Substitutions in a helical minibinder against Aspergillus glycine cleavage system H protein

A tyrosine on a surface strand marks this site on the glycine cleavage system H protein from Aspergillus. Valines lie nearby, along with a cluster of glutamate and aspartate side chains. The binder is a 64-residue minibinder that meets this surface with two helices.

Target sequence: MSALASSFRPVASRFLAQKLPLSAVRRATPVSFPRGSVRSFSQSPFWQLKKYTESHEWIELADNGKTAKIGITAYAAHSLGDVVYVELPSEGLEVSANEPVGAVESVKSASDVLSPVAGTVVRGNAILEDKAKFINESPEAEAWIAEIEVADAAELDSLLDEAAYKAHIEAEDH

Starting binder: QSAIERVKAYIRRLRERMRRIAASGGGSAGDYREYIRLERERLDAVRLLAYLQRMRRLRRARRQ

Folding the sequences together gives this model.
Amino acid sequence: MSALASSFRPVASRFLAQKLPLSAVRRATPVSFPRGSVRSFSQSPFWQLKKYTESHEWIELADNGKTAKIGITAYAAHSLGDVVYVELPSEGLEVSANEPVGAVESVKSASDVLSPVAGTVVRGNAILEDKAKFINESPEAEAWIAEIEVADAAELDSLLDEAAYKAHIEAEDH
Amino acid sequence: QSAIERVKAYIRRLRERMRRIAASGGGSAGDYREYIRLERERLDAVRLLAYLQRMRRLRRARRQ
Repeated sequence: MSALASSFRPVASRFLAQKLPLSAVRRATPVSFPRGSVRSFSQSPFWQLKKYTESHEWIELADNGKTAKIGITAYAAHSLGDVVYVELPSEGLEVSANEPVGAVESVKSASDVLSPVAGTVVRGNAILEDKAKFINESPEAEAWIAEIEVADAAELDSLLDEAAYKAHIEAEDH
Repeated sequence: QSAIERVKAYIRRLRERMRRIAASGGGSAGDYREYIRLERERLDAVRLLAYLQRMRRLRRARRQ
């Protein structure tokens, strides 16, 4: 029944329209259901550490609950092509949500890296100064771009979880 | 300031100008043409940066 579906993009961008109303997610009313409210019955990980933005950043809260790492998603890294240079933030930079904390440059294109939440930069990932290609090889793990001290961890609750992010990028492909 | 640092600073300035065009609502043909011109300059600068970084790595390797 469904195997056909693997034809996204050329891959396969097609997915069945079962993509549900969680499009609501997008919009319904951002305020009216922070994901957290879902909560209890799906056993959503109230300590799920990784969240996503519509502009293709990820953020992962550390076990200490106070610091988080930020990078770009694999989808964004693939779209950029071979990365030549990553602009890292300076320690101590204060950012609000959606302010640039860095940038990723390739010959094909570039993208600002926007902080998903407010905070203060602890450090950039210095390995990327000499090994920018790690963005392409391990974008969501070793190639984190900035670590910040988060001003208010509750802001993470309004960001996309992995399922919502995957639905977002599938909708963009159509 | 090294050549690499100067090129990085130039790329940053180009991105800032492009952001300002986008933020100003950028619907005019003149804004679009300027944005495309800046993007070409950015790509050229990124190619230069890649070359300079490669030359730096080669010079460092010769010390070994």

In the starting model, binder Lys8 and Leu49 rest against that tyrosine, target Tyr85. Binder Leu43, Val46 and Ala50 cover target Val84 and Val107, while binder Arg12, Arg15, Arg19 and Arg42 form salt bridges with the target's acidic cluster of Glu87, Glu105 and Asp112. Every structure and every effect on binding described here comes from computation, not from experiment.

(1) The first candidate combines K8I in helix 1 with L49Y in helix 2, replacing two side chains that touch target Tyr85. It ranks about level with the starting design, which remains the current lead. The pose shifts, both new residues keep the Tyr85 contact, and Tyr49 also reaches target Val84. That added contact brings no net gain, although the two substitutions could be offsetting each other.

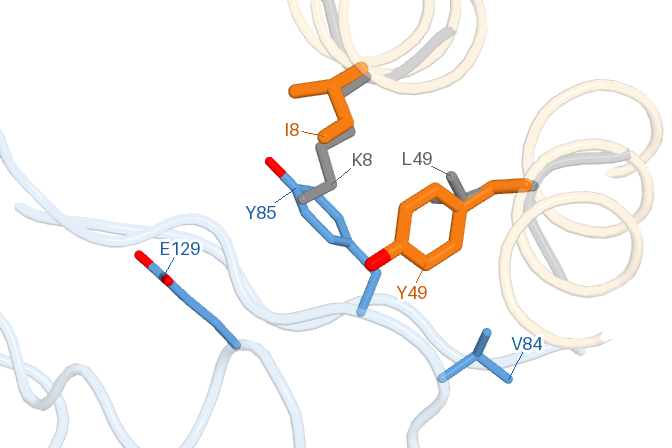
K8I and L49Y near target Val84, Tyr85 and Glu129, with old side chains in gray, new ones in orange and target residues in blue. Only one of the repeated predictions is pictured each time, with dashes for its possible hydrogen bonds; the text goes by what most predictions agree on, which may be fewer bonds.

(2) A29L and R63A change two helix 2 residues that have no stable contact with the target. The candidate comes out ahead in the prediction, and both substitutions pass into the current lead. Neither new residue engages the target, but in the shifted pose binder Ile11 meets target Tyr85 and binder Arg19 pairs with target Glu87. The benefit is presumably indirect and cannot be assigned to either substitution alone.

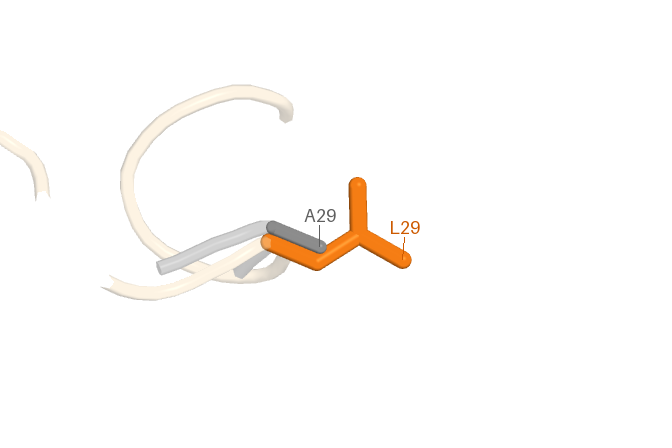
A29L, with the old binder laid onto the new pose and no target residue near enough to draw.

(3) R12Y replaces a helix 1 arginine that donates a hydrogen bond to target Tyr85 and lies against Glu87. This candidate ranks worse than the current lead. Tyr12 still touches Glu87, but the hydrogen bond is gone. As the binder moves, its Ile11 and Arg15 stop packing against target Glu105, and its Arg19 loses the salt bridge to Glu87. A neutral ring probably suits this acidic edge less well than a flexible, positively charged donor.

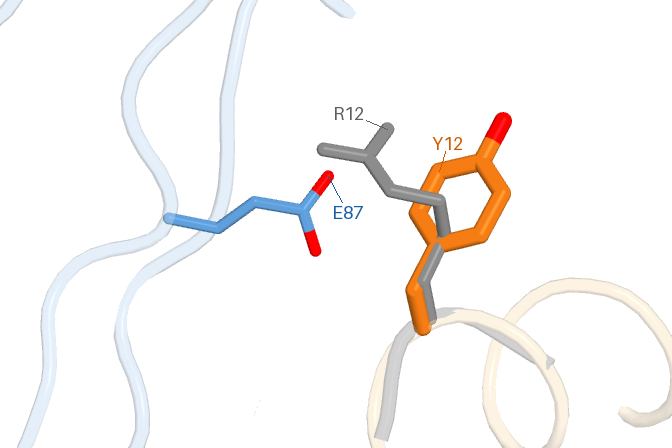
R12Y beside target Glu87, with the old binder laid onto the new pose.

(4) R12K exchanges the same arginine, with its contacts to target Tyr85 and Glu87, for lysine. By the model, the result is less likely to bind. Lys12 stays against Glu87 but makes no hydrogen bond to Tyr85. Positive charge alone thus appears insufficient, and the reach and multiple donors of arginine's guanidinium group may be what matters.

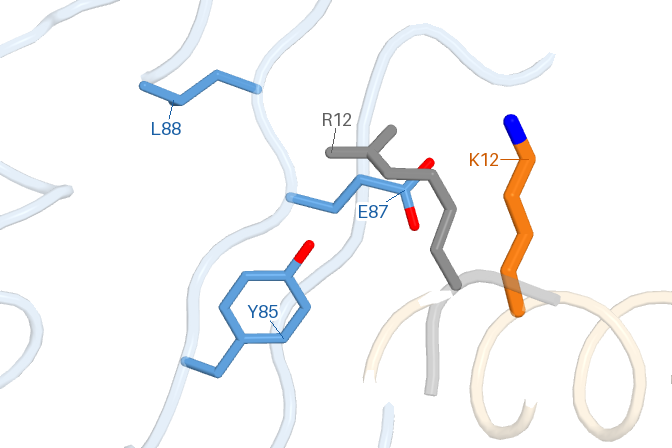
R12K with target Tyr85, Glu87 and Leu88.

(5) E39D shortens an acidic helix 2 side chain that makes no lasting contact with the target. The ranking is essentially unchanged, and the current lead keeps Glu39. Asp39 also stays clear of the target. A shift in pose removes the hydrogen bond from binder Arg12 to target Tyr85, as well as packing against target Ala110 and Ser106, so these particular contacts seem dispensable here.

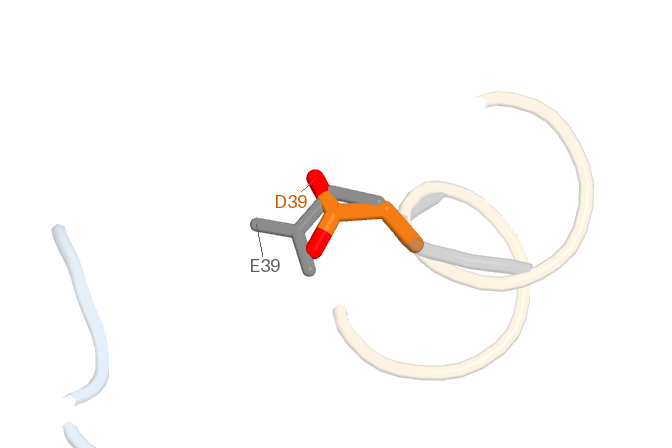
E39D, with no target residue close enough to be shown.

(6) K8Q places a neutral amide where the binder's lysine lies against target Tyr85. The candidate ranks better and becomes the current lead. Gln8 preserves the Tyr85 contact and adds a hydrogen bond to the backbone of target Glu129, a plausible source of the gain. The pose also adjusts: binder Arg12 now bonds to the backbone of target Leu88 instead of to Tyr85, some packing against target Ala103 and Glu105 is lost, and binder Arg57 approaches the like-charged target Lys133.

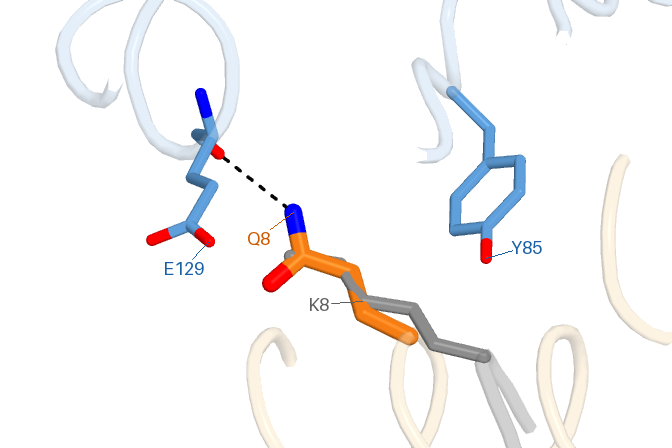
K8Q with target Tyr85 and Glu129.

(7) R12Y is made in the new lead, where Arg12 touches target Glu87 and bonds to the Leu88 backbone. It comes out far behind in the prediction. The model cannot place the binder reliably, so no new contacts can be described. Loss of the charge and the backbone hydrogen bond is a likely cause.

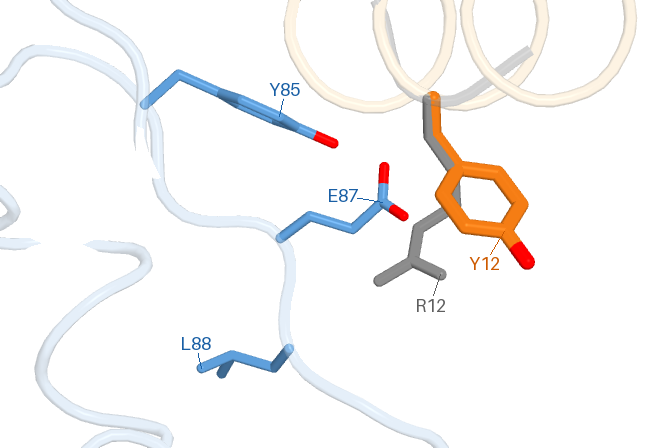
R12Y laid onto the earlier design's pose, near target Tyr85, Glu87 and Leu88.

(8) R12Q and R19Y together replace two helix 1 arginines, the first contacting target Glu87 and Leu88 and the second forming a salt bridge with Glu87. The model finds this candidate far less likely to bind and gives it no dependable pose. Removing two positive charges opposite an acidic patch could account for this, but the share of each substitution is unknown.

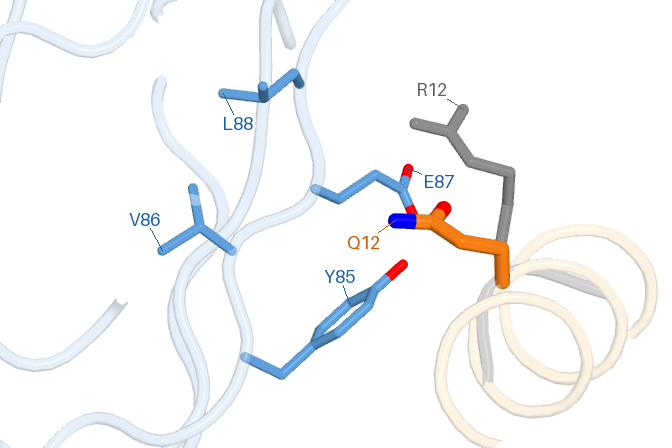
R12Q laid onto the earlier design's pose, near target Tyr85, Val86, Glu87 and Leu88.

(9) A50D puts a carboxylate in helix 2 where alanine's methyl group sits against target Val84. The candidate ranks far worse. Asp50 remains against Val84, where its charge probably loses water without gaining a polar partner. Helix 1 is affected too: it gains contacts with target Ala103, Glu105 and Asp112, but binder Gln8, Ile11 and Arg19 lose their links to target Glu129, Tyr85 and Glu87, respectively.

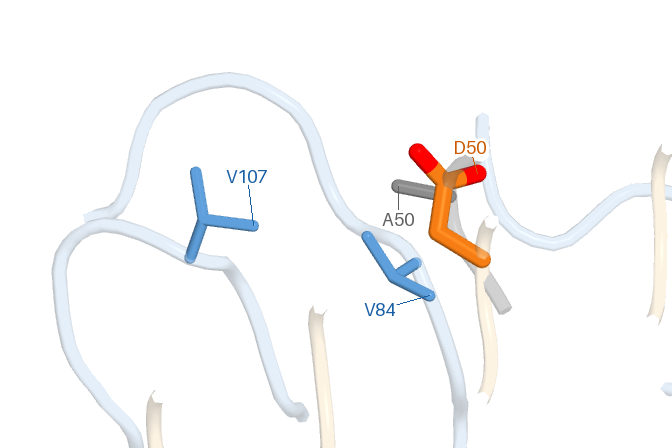
A50D with target Val84 and Val107.

(10) L49F swaps a helix 2 leucine that touches target Tyr85 for an aromatic residue. The prediction puts it far behind the current lead. Phe49 still meets Tyr85, but binder Gln8 and Gln53 lose their hydrogen bonds to the target backbone, and binder Arg19 moves from target Glu87 to Asp112. The rigid ring may push the binder out of this lead's alignment. Tyrosine here was tolerated alongside K8I in candidate 1, so the cost of a ring may depend on the surrounding design.

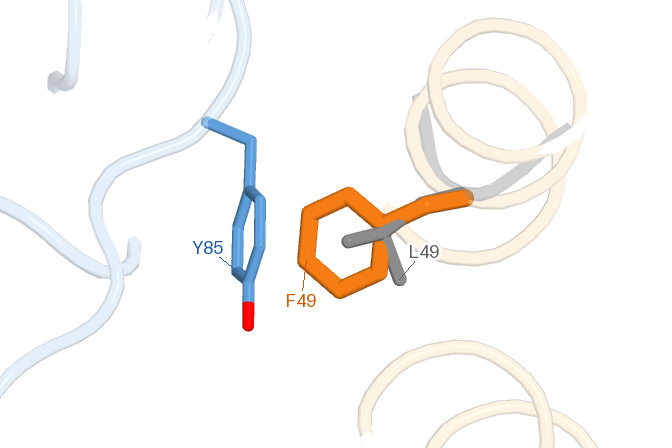
L49F beside target Tyr85, with the old binder laid onto the new pose.

(11) Q8R returns a positive charge to the position where glutamine contacts target Tyr85 and the Glu129 backbone. By the model, binding becomes far less likely. Arg8 touches Tyr85 without making the backbone hydrogen bond, and binder Val46 slides from target Val107 to Val84. Together with candidate 6, this suggests that the shorter, neutral amide fits here better than a long basic side chain.

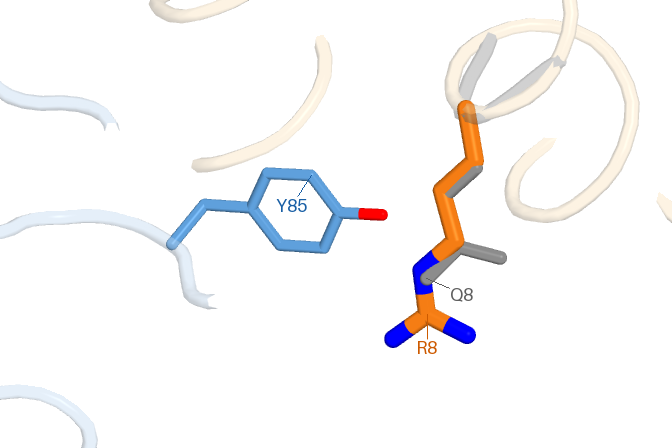
Q8R beside target Tyr85, with the old binder laid onto the new pose.

(12) E16Q neutralizes a helix 1 glutamate with no persistent target contact. The candidate ranks far below the current lead. Gln16 makes no contact either, and the shifted pose merely separates binder Arg57 from target Lys133, so the contacts do not explain the result. One possibility is that Glu16, about a helical turn from both Arg12 and Arg19, steadies these side chains within the binder.

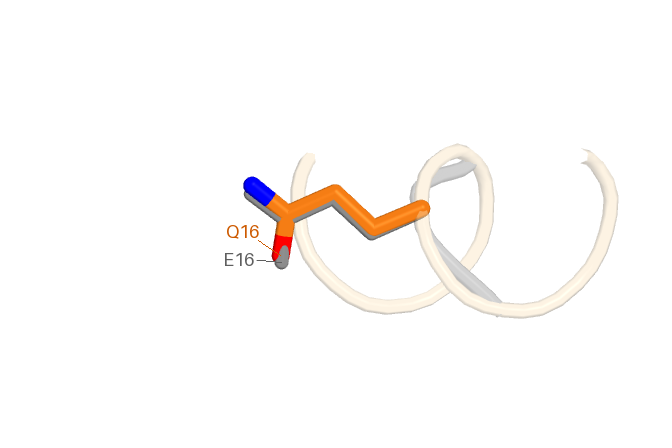
E16Q, with the old binder laid onto the new pose and no target residue in range.

(13) R12Y is paired with G26S, changing the arginine that contacts target Glu87 and Leu88 and a loop glycine that has no regular target partner. The pair comes out far behind in the prediction, and the binder's placement is uncertain. Since R12Y alone behaves the same way, the result says little about G26S.

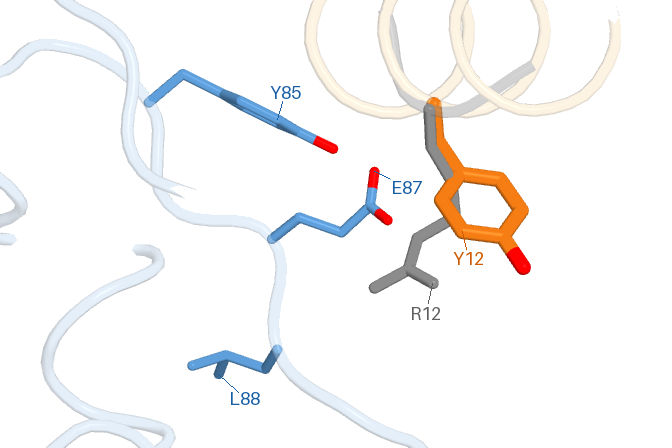
R12Y superimposed on the earlier design's pose, with target Tyr85, Glu87 and Leu88.

(14) R12Y is next combined with E16Q, altering that same arginine and the noncontacting glutamate one turn along. This candidate ranks far worse. Tyr12 lies against target Glu87 without bonding to Leu88, and binder Gln8 loses its bond to target Glu129. New contacts with target Val84, Ala103 and Asp112 evidently do not compensate. Each substitution is unfavorable alone, and neither rescues the other.

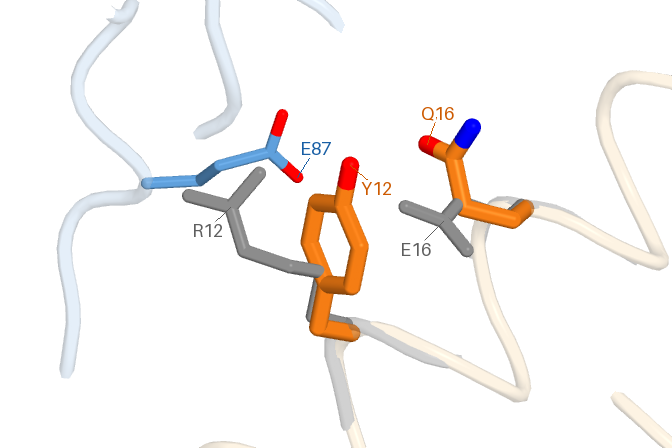
R12Y and E16Q with target Glu87.

(15) V46I adds one carbon to a helix 2 side chain that rests against target Glu105 and Val107. The model rates the candidate more likely to bind, and it becomes the current lead. Ile46 keeps both contacts and extends to target Tyr85, which binder Arg15 also touches in the adjusted pose. Isoleucine probably fills space beside the ring while retaining valine's branched, nonpolar character.

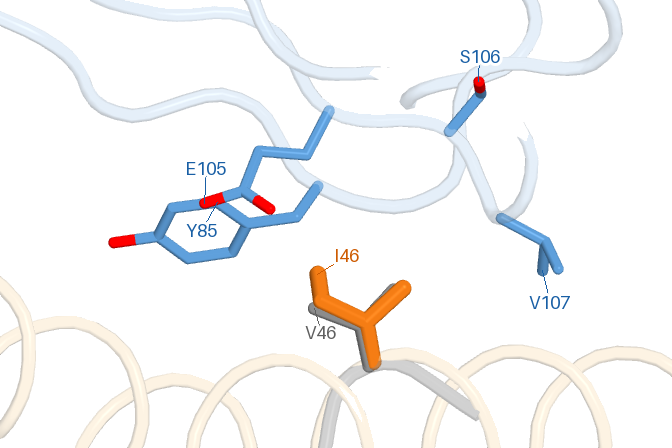
V46I among target Tyr85, Glu105, Ser106 and Val107.

(16) R12Y is introduced into the Ile46 lead, where Arg12 still contacts target Glu87 and the Leu88 backbone. It falls far behind in the prediction, with no trustworthy pose. The added packing around target Tyr85 apparently cannot make up for losing this arginine.

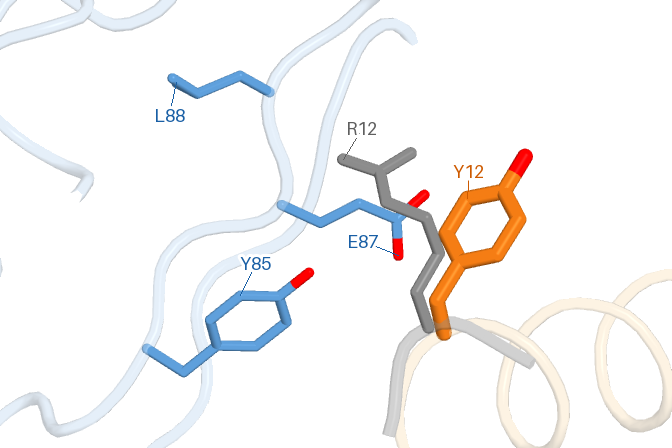
R12Y with target Tyr85, Glu87 and Leu88.

(17) E16Q is made in the same lead, whose Glu16 again has no stable target contact. The candidate ranks far worse. Gln16 stays off the target, but the neighboring arginines rearrange. Binder Arg12 leaves target Leu88 for Tyr85, binder Arg15 loses target Tyr85 and Glu87, and binder Arg19 gains a salt bridge with target Asp112. This fits a role for Glu16 in orienting the arginines, without proving it.

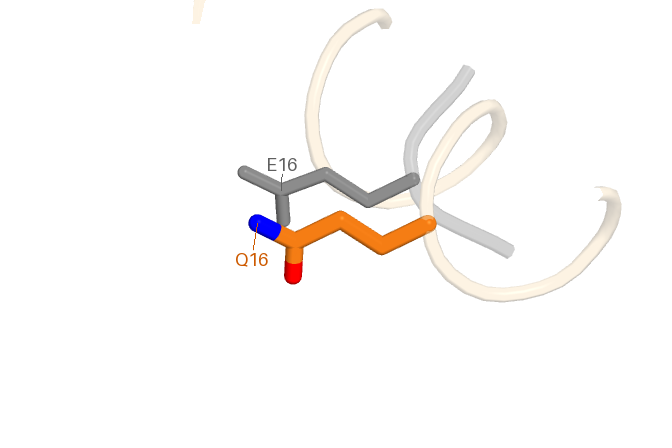
E16Q, with no target residue near enough to draw.

The best design overall is candidate 15, which carries K8Q, A29L, V46I and R63A. It ranks far better than the starting binder, and its interface is predicted with confidence.

Final binder: QSAIERVQAYIRRLRERMRRIAASGGGSLGDYREYIRLERERLDAIRLLAYLQRMRRLRRARAQ

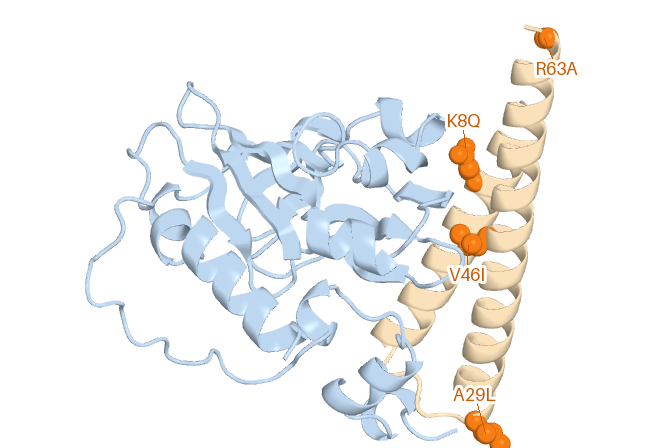
The whole final complex, with the target in pale blue, the binder in pale orange and the side chains that differ from the start as orange spheres.

The predictions favor a binder that surrounds target Tyr85 and covers the adjacent valines with closely fitted side chains. Binder Gln8, Ile11, Arg15, Ile46 and Leu49 all touch the tyrosine. Isoleucine is preferred to valine at position 46, leucine to phenylalanine at 49, and the small, nonpolar alanine to aspartate at 50, opposite target Val84.

Facing the acidic cluster, the favored design presents arginines. Binder Arg15 forms salt bridges with target Glu87, Glu105 and Asp112, while binder Arg19 pairs with Glu87 and binder Arg42 with Glu105. The evidence is strongest for binder Arg12, where even lysine ranks worse. Hydrogen bonds to the target backbone complete the interface, running from binder Gln8, Arg12, Gln53 and Arg56 to target Glu129, Leu88, Val84 and Asp130, respectively, although Gln53 and Arg56 are untested by substitution.

The predictions argue against replacing Arg12, placing a long basic residue at position 8, or setting a negative charge against target Val84. They also favor keeping binder Glu16 acidic, even though it makes no lasting contact with the target.